Substitutions in an antibody Fv modelled against a phosphodiesterase

The target was phosphoribosyl 1,2-cyclic phosphate phosphodiesterase from Verrucomicrobiota, possibly a single domain of it.

Target sequence: MLVDSGPDLREQALREGIERVDAVLYTHAHVDHVVGFDELRAFCWHRSAPLPLHASPFTLRVLQQMFPWAFDVENTYPGYIKPLPVPFEPTIHLGDITATPLPLFHGAVETHGFLIDYPGAPSIGYLPDVKALHESSITALQGVDLLIVDSLRPREHPTHLSNAEALSMIEQLGAAQAWLTHLGHENEHALYESHLPRHVRVAYDGLKLQF

Starting heavy chain (HC) and light chain (LC), each numbered sequentially: VH: EVKLHQSGAELVNPGASVKISCKAPGYDLNVLLFEWVKQRPGHGLEWIGEIDTDNGDTNYNEKFKDKATFTADTSSNTAYMQLSSLTSDDSAVYYCAKNNAKYWGQGTTVTVSS VL: DIELTQSPSSMYASLGERVTITCKASQDIKKSINWFQQKPGKSPKTLIYHASKLHDGVPSRFSGSGSGQDYSLIISSLEFEDMGIYYCLQYKFDTYTFGGGTKLELK

Structure prediction before any mutation:
């Protein structure tokens, strides 16, 4: 399972040794989350079935507009991406893994995080580019074992949480552990100076979590 | 259900030390916080403290600061608690736990002989 | 350290009875409280986490409620297997504290 297709997808996949993707979940339609769409063909080379792409109807329309050749019914070229657009259901089942799309606010763009569950494993909440959560998402994330919060800003920002706002949200949700990721250099420095709670950590490249 | 596996029971002399291990199952080596809990026979539960096995940071309950020492081996996904200068008051079942005690080990009984 | 006062310390109840156990914190713990059941010779088992969330595999007759300083564990209809000792734990502050426990016995 892969969340979004950013511009560094190929490099990240090679660095982490990722050889197979069974489905893609899209959070929203911003360029930095979808521009690596073409790189998904590396995971389609030997697939007998189209690659499921789960997203909101709005995000799926944007993908089809940005990459119309991939969704063309006449796309029969071997080794090219064969997308299967799948509008979000209330719960997405990917084998034993379930993913619950979580509506959130990120400016004017329709955006979703995810609550990910696997039997016998801690729960995981993923919040990309978030400014605020819908009440249903707040309820779904109460007491989540692990929360991943992406792309914070050091100070107040119209479409992203500030560091202080994120810490307040983490406390409100009661997450057992939180990881802050995809931060700029300035923000990493600010966070190191702010005396983070013990259960809140700044992620680093190559971080792997055991549960 | 996350399963935490602890080392076996210990019978030790007064004044000695003992080291208890706790291993979390999983295939990634970076481990979140491990917590330690004491329960004397016929008594309630006491939180001893926690260790972050990724960076080694510790947080001790002040009551146990001079009694317990936490260490970890990130490569084996294992946390350790050493109890020093043992007395009869240290005879108890010791538990490891994770995620604010949401997940518990099976317990390790330590008996300090008289 | 904060105090976490658990009541009652022990009780007798009949099968099918509604049971309520309470924990009062000395400060606002913002729902940072878990509830556990412990059987003799066994490790504690999580029933409720973050004040009201039912842990996987726990029967729906268990529920939790509360906010601020006042929290409750409720067993809607007591079953024989529910005998044991119940604990709460607050994890809002640097030093976590357990309630004193509630021993639940059948009449």
């Amino acid at each position: 399972m892969l969340v979004d297709s950013g511009p560094d997808l190929r490099e990240q996949a090679l660095r982490e040794g990722i050889e197979r993707v069974d489905a893609v979940l899209y959070t929203h339609a911003h360029v930095d989350h979808v521009v690596g769409f073409d790189e998904l063909r590396a995971f389609c080379w030997h697939r007998s079935a189209p690659l499921p792409l789960h997203a909101s109807p709005f995000t799926l329309r944007v993908l089809q507009q940005m990459f119309p050749w991939a969704f063309d019914v006449e796309n029969t070229y071997p080794g090219y991406i064969k997308p299967l657009p799948v509008p979000f259901e209330p719960t997405i089942h990917l084998g034993d893994i379930t993913a619950t799309p979580l509506p959130l606010f990120h400016g004017a763009v329709e955006t979703h995080g995810f609550l990910i569950d696997y039997p016998g494993a801690p729960s995981i909440g993923y919040l990309p580019d978030v400014k605020a959560l819908h009440e249903s998402s707040i309820t779904a994330l109460q007491g989540v074992d692990l929360l991943i919060v992406d792309s914070l800003r050091p100070r107040e920002h119209p479409t992203h949480l500030s560091n202080a706002e994120a810490l307040s949200m983490i406390e409100q949700l009661g997450a057992a552990q939180a990881w802050l990721t995809h931060l700029g250099h300035e923000n990493e420095h600010a966070l190191y100076e702010s005396h983070l709670p013990r259960h809140v950590r700044v992620a680093y490249d190559g971080l792997k979590l055991q549960f | 259900e996350v399963k935490l596996h602890q080392s076996g029971a210990e019978l030790v002399n007064p004044g000695a030390s003992v080291k208890i291990s706790c291993k979390a199952p999983g295939y990634d080596l970076n481990v979140l916080l491990f917590e330690w809990v004491k329960q004397r026979p016929g008594h309630g539960l006491e939180w001893i403290g926690e260790i972050d096995t990724d960076n080694g940071d510790t947080n001790y309950n002040e009551k146990f600061k001079d009694k317990a020492t936490f260490t970890a081996d990130t490569s084996s996904n294992t946390a350790y608690m050493q109890l020093s200068s043992l007395t009869s008051d240290d005879s108890a079942v010791y538990y490891c736990a994770k995620n604010n005690a949401k997940y518990w080990g099976q317990g390790t009984t330590v008996t300090v002989s008289s | 350290d904060i105090e976490l006062t658990q009541s009652p310390s022990s009780m007798y109840a009949s099968l099918g009875e509604r049971v309520t156990i309470t924990c009062k914190a000395s400060q606002d713990i913002k729902k940072s409280i878990n509830w556990f059941q412990q059987k003799p010779g066994k490790s504690p088992k999580t029933l409720i986490y973050h004040a009201s969330k039912l842990h996987d595999g726990v029967p729906s007759r268990f529920s939790g409620s509360g906010s601020g300083q006042d929290y409750s564990l409720i067993i809607s209809s007591l079953e024989f297997e529910d005998m044991g000792i119940y604990y709460c734990l607050q994890y809002k502050f640097d030093t976590y504290t357990f309630g004193g426990g509630t021993k639940l016995e059948l009449k």

All structures were predicted, and every effect came from comparing computed interfaces rather than from measurement.

1. HC L29Y/N99D/Y103F was a probable impairment, and a large one. In the parent sequence, HC L29 in CDR-H1 grazed target Q210, while in CDR-H3, N99 packed against target A176 and Y103 hydrogen-bonded to target D145. The variant could not be placed reliably. Phenylalanine lacks the hydroxyl for that bond, and the new aspartate may have been repelled by D145, but the individual effects could not be separated.

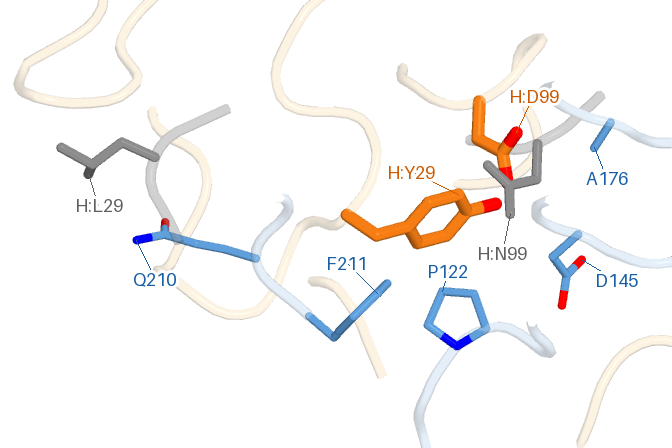
HC N99D and L29Y near target P122, D145, A176, Q210 and F211, with old side chains in gray, new ones in orange and target residues in blue. In every panel, a dashed line is a polar contact in that particular model; the discussion ignores those that don't recur across predictions.

2. HC D28P/K98H with LC Y49L gave a predicted worse binder. HC D28 had rested against target K208 and Q210, the framework residue LC Y49 had covered target G143, and HC K98 had no stable contact. No dependable binding mode emerged. Proline may have constrained CDR-H1, or leucine may have been a poor replacement for a flat ring lying over glycine.

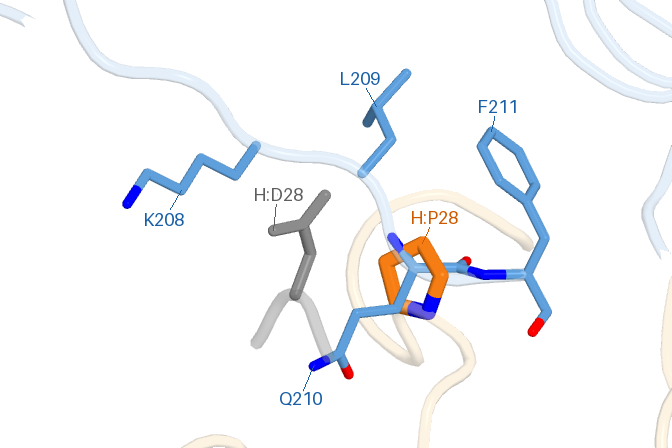
HC D28P, overlaid on the earlier pose, near target K208, L209, Q210 and F211.

3. Introduced into the parent sequence, HC V31K with LC K92R produced a loss in predicted binding. HC V31 had made no consistent contact, and LC K92 in CDR-L3 had formed a salt bridge with target E171. The variant's placement was uncertain. Since arginine preserves the charge needed for that bridge, the new lysine in CDR-H1 was the likelier problem, though it was not tested alone.

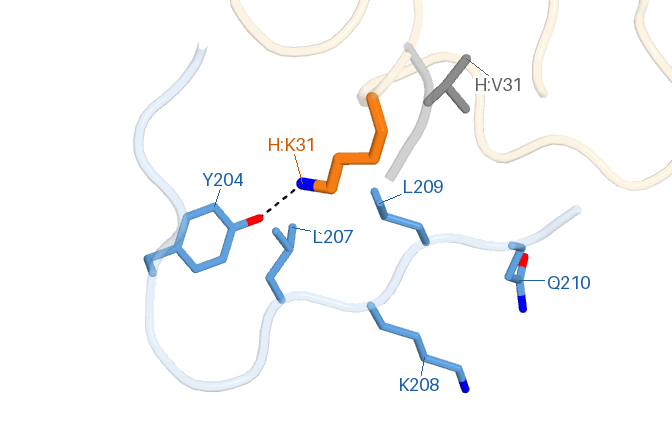
HC V31K with target Y204, L207, K208, L209 and Q210.

4. Next came HC N55S with LC D94S, and the result was modelled as a looser binder than the parent sequence. HC N55 in CDR-H2 had only brushed target R201, whereas LC D94 had formed a salt bridge with target R198. The model found no convincing pose. Serine cannot supply the negative charge, which may have mattered in this version of the interface.

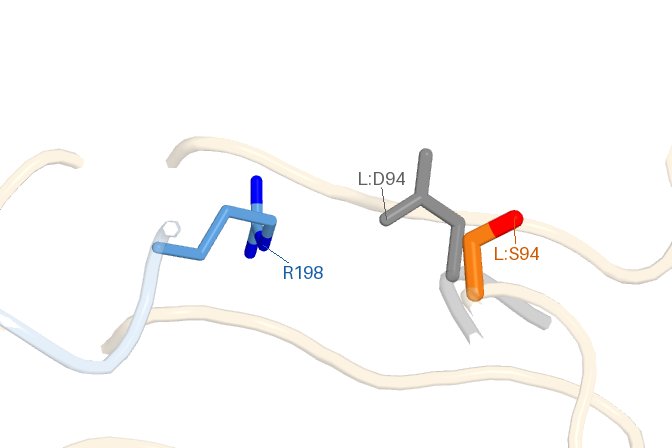
LC D94S beside target R198.

5. When HC Y27W/D52I went in, predicted affinity fell. HC Y27 had made marginal contact with target Q210, and HC D52 in CDR-H2 had paired with target R201. Again the complex was poorly defined. Replacing a carboxylate with a hydrocarbon beside an arginine was a plausible cause, although the bulkier tryptophan could also have contributed.

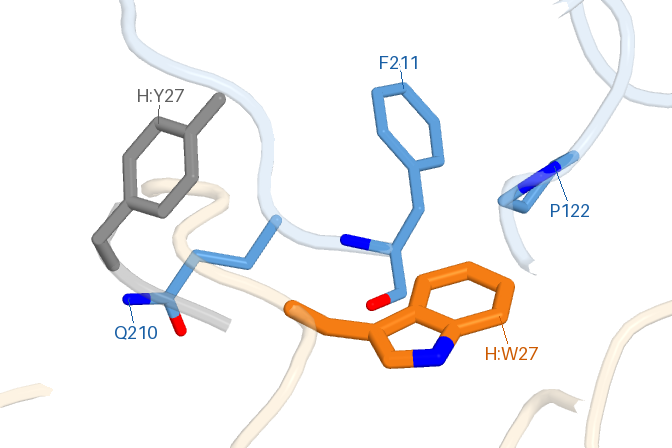
HC Y27W, overlaid on the earlier pose, near target P122, Q210 and F211.

6. HC N30L with LC K53R was a probable improvement. HC N30 had skimmed target K208 and Q210, but the leucine settled against target L146, W179, L207 and L209 and hydrogen-bonded to the backbone of W179. In CDR-L2, R53 kept the lysine's packing on target Q142 and added hydrogen bonds to the backbone of T139, A140 and Q142. Both made chemical sense: leucine covered a hydrophobic patch, and a guanidinium group suits the carbonyls exposed at the end of a helix. HC Y27 also gained contact with target G120, and HC V31 and L32 engaged target Q177 more fully, while HC D54 lost its hydrogen bond to target Y204. The pair, whose separate shares were unknown, was carried forward.

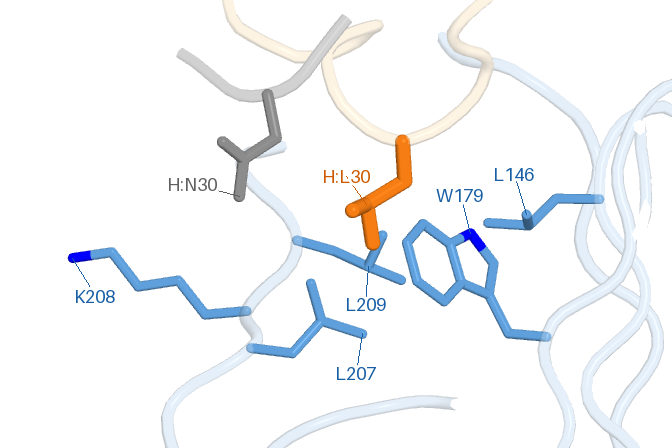
HC N30L, with the old binder overlaid on the new pose, among target L146, W179, L207, K208 and L209.

7. HC N59D with LC R53Y gave a much worse binder in the prediction. HC N59 had packed against target R198, and LC R53 had bonded to the target backbone at T139, A140 and Q142. No reliable pose remained. An aspartate near R198 looked reasonable, so I suspected the tyrosine, which cannot reproduce arginine's spread of hydrogen-bond donors.

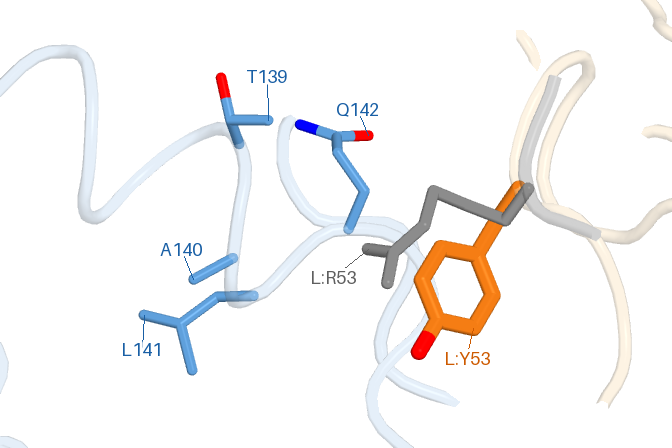
LC R53Y beside target T139, A140, L141 and Q142.

8. In the parent sequence, HC G26R/D28G produced essentially no net change in computed binding. Position 26 went from no steady contact to a glancing one with target Q210, and position 28 gave up the packing it now had on target P122. Either both changes mattered little or they offset each other. The parent sequence was retained.

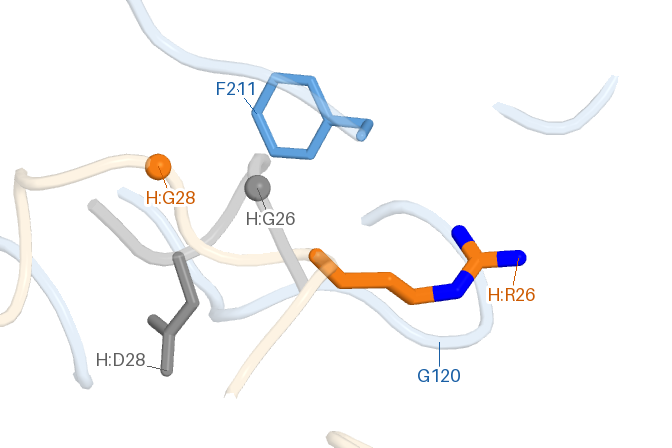
HC D28G and G26R, with the old binder overlaid on the new pose, near target G120 and F211.

9. The substitutions evaluated here were HC G26N/L32R/L33P, and the variant was predicted to bind far more loosely. HC L32 had packed against target Q177, W179 and R201 and bonded to the backbone of Q177. HC L33 had lightly touched target H199, and HC G26 had no stable partner. The variant had no trustworthy placement. Arginine at 32 would have brought a like charge toward R201, and the adjacent proline may have distorted the loop.

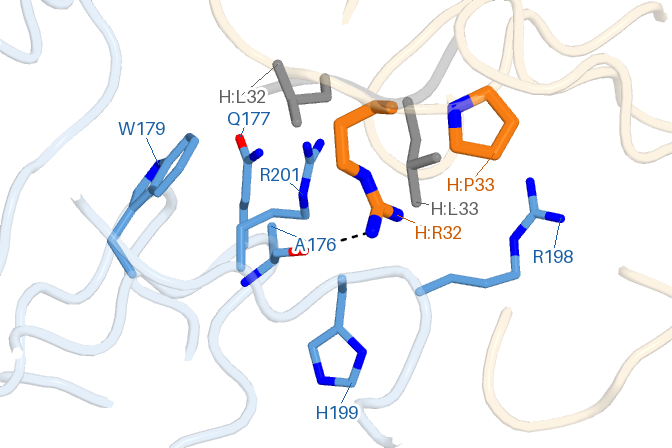
HC L32R and L33P with target A176, Q177, W179, R198, H199 and R201.

10. With HC L30T/N100R in the binder, modelled affinity dropped. Threonine gave up the leucine's hydrophobic packing and backbone bond, keeping only faint contact with target W179 and R201. The contacts that HC Y27, V31 and L32 had gained in step 6 disappeared too. In CDR-H3, where N100 had grazed target A176, arginine packed against it and bonded to the backbone of G174 and A175. Those additions apparently could not make up for the loosened CDR-H1, supporting a role for L30 as an anchor.

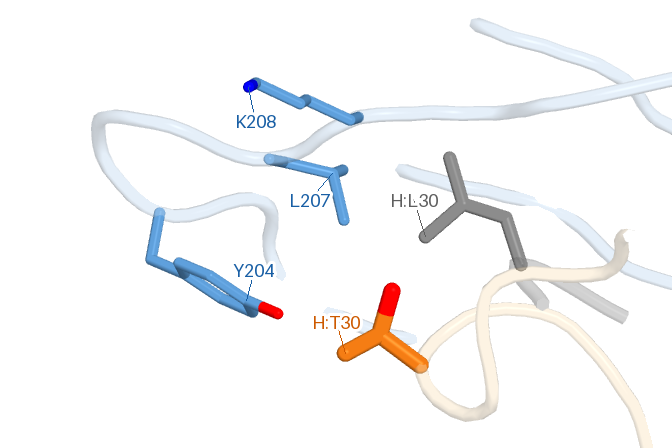
HC L30T, with the old binder overlaid on the new pose, near target Y204, L207 and K208.

11. HC L29Q was a probable improvement. Neither leucine nor glutamine made steady contact with the target, and the only gain was packing of HC Y27 on target P122. The contacts did not really explain the result, though glutamine may have let CDR-H1 sit more favorably. This variant became the parent sequence.

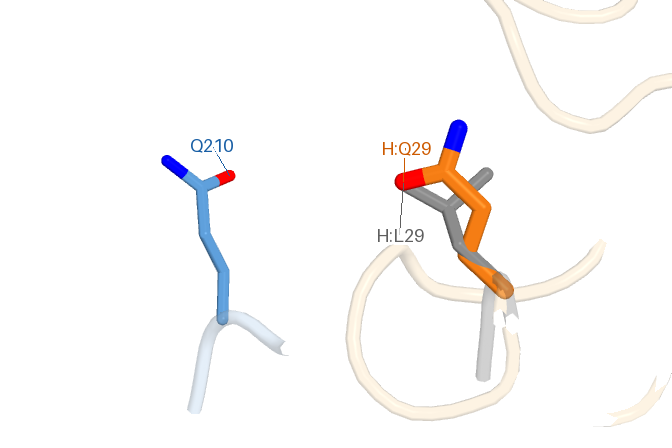
HC L29Q near target Q210.

12. HC V31S left predicted binding about the same. Valine had packed against target Q177, whereas serine only brushed P122, L146 and Q177, and HC D28 picked up packing on P122. The valine's contact therefore seemed dispensable, but serine offered no advantage and was not kept.

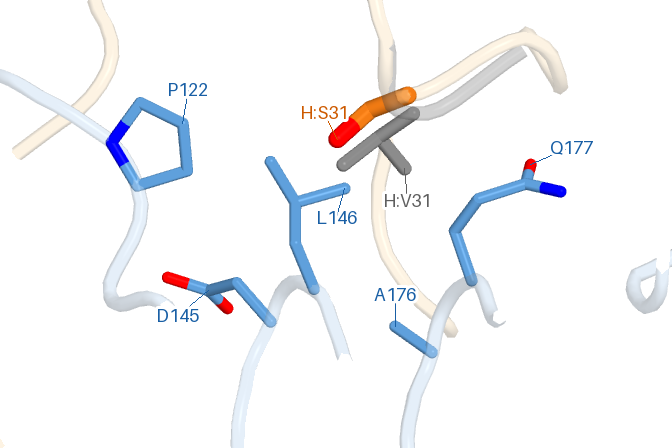
HC V31S with target P122, D145, L146, A176 and Q177.

13. Added to the parent sequence, HC Y27N/N59Q with LC K92R produced a gain in predicted binding. Asparagine at 27 lost the tyrosine's packing on target G120 but kept the hydrogen bond to its backbone, the packing on A121, P122 and F211, and the main-chain bond with Q210. The ring was evidently unnecessary. HC Q59 touched target R198 more lightly than N59 had, and LC R92 preserved the salt bridge with target E171. Elsewhere, HC V2 gained packing on P122, HC L33 packed on R198 and HC D57 bonded to its backbone, while LC D94 lost its salt bridge with R198. The benefit may have come from this resettling, but no single substitution could be credited. All were carried forward, including K92R, which had been part of the weaker variant in step 3.

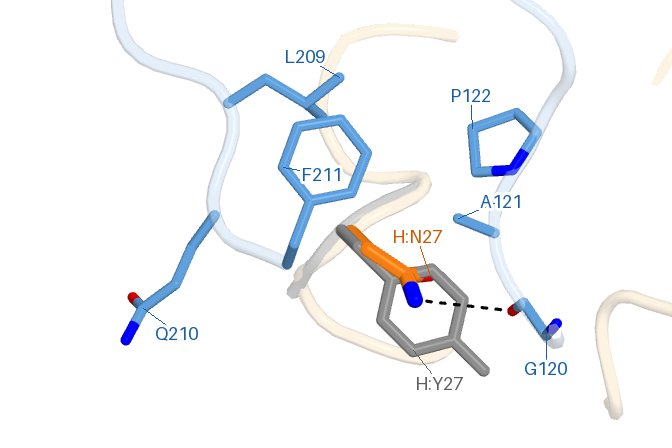
HC Y27N among target G120, A121, P122, L209, Q210 and F211.

14. HC L32I/E50L/N99Q was evaluated next, and came out as a far looser predicted binder than the parent sequence. Isoleucine kept the leucine's contacts with target Q177, W179 and R201. HC L50 still packed on target R198 but lacked the glutamate's salt bridge, and HC Q99 packed on target D145 and A176 without the hydrogen bond that N99 had by then formed to D145. HC V2 and N27 also slipped off target P122, and HC D57 lost its bond to R198. New contacts, including HC V31 on P122 and HC D54 to target Y204, did not compensate. The lost polar interactions at 50 and 99 were the likeliest explanation.

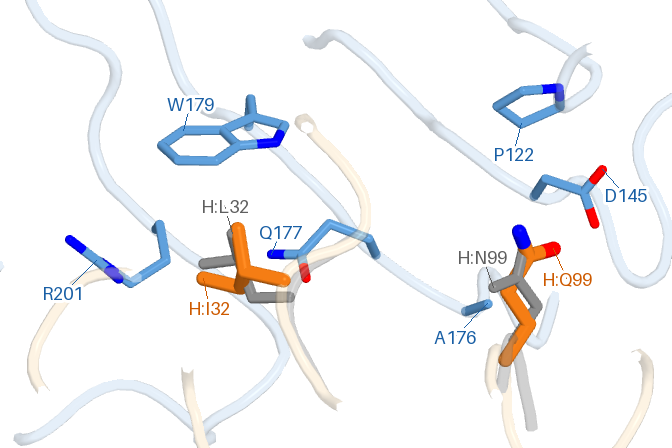
HC L32I and N99Q with target P122, D145, A176, Q177, W179 and R201.

The best design was the one from step 13, carrying HC Y27N/L29Q/N30L/N59Q and LC K53R/K92R. It was predicted to bind far better than the starting Fv, with moderate confidence in the modelled interface.

Final sequence: VH: EVKLHQSGAELVNPGASVKISCKAPGNDQLVLLFEWVKQRPGHGLEWIGEIDTDNGDTQYNEKFKDKATFTADTSSNTAYMQLSSLTSDDSAVYYCAKNNAKYWGQGTTVTVSS VL: DIELTQSPSSMYASLGERVTITCKASQDIKKSINWFQQKPGKSPKTLIYHASRLHDGVPSRFSGSGSGQDYSLIISSLEFEDMGIYYCLQYRFDTYTFGGGTKLELK

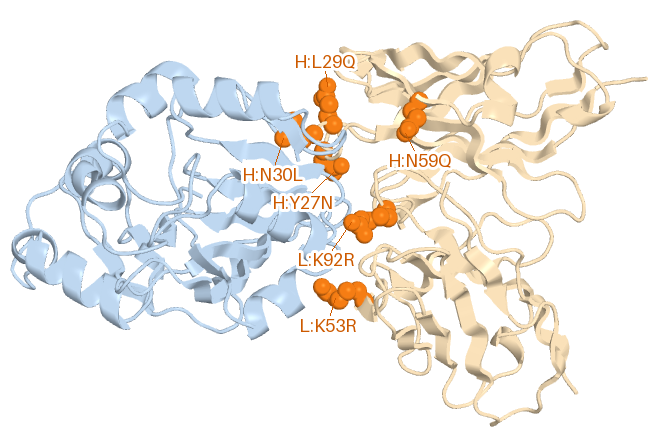
The final complex, with the target in pale blue, the binder in pale orange and side chains that differ from the start as orange spheres.

Overall, the predictions favored a hydrophobic anchor surrounded by well-matched polar groups. CDR-H1 supplied the anchor, with leucine at HC 30 against target L146, W179, L207 and L209, and leucine at HC 32 against Q177, W179 and R201. Glutamine was preferred to leucine at HC 29, asparagine sufficed at HC 27, and HC 31 tolerated serine.

Around that core, the models favored acidic side chains at HC 50, 52 and 54 for target R198 and R201, with LC D94 also contacting R198 and H199. Target D145 was met by hydrogen-bond donors at HC N99 and Y103 and by the positive charge of HC K102. On the light chain, Y49 and H50 covered target G143, arginine at 53 suited the target backbone around T139 to Q142, and a basic residue at 92 paired with target E171.

The predictions argued against a small polar residue at HC 30, arginine at HC 32, proline in CDR-H1, and removing the partners of target D145, R198 and R201 or the arginine at LC 53. Each of those warnings came from combined substitutions, so the evidence against any one of them remained indirect.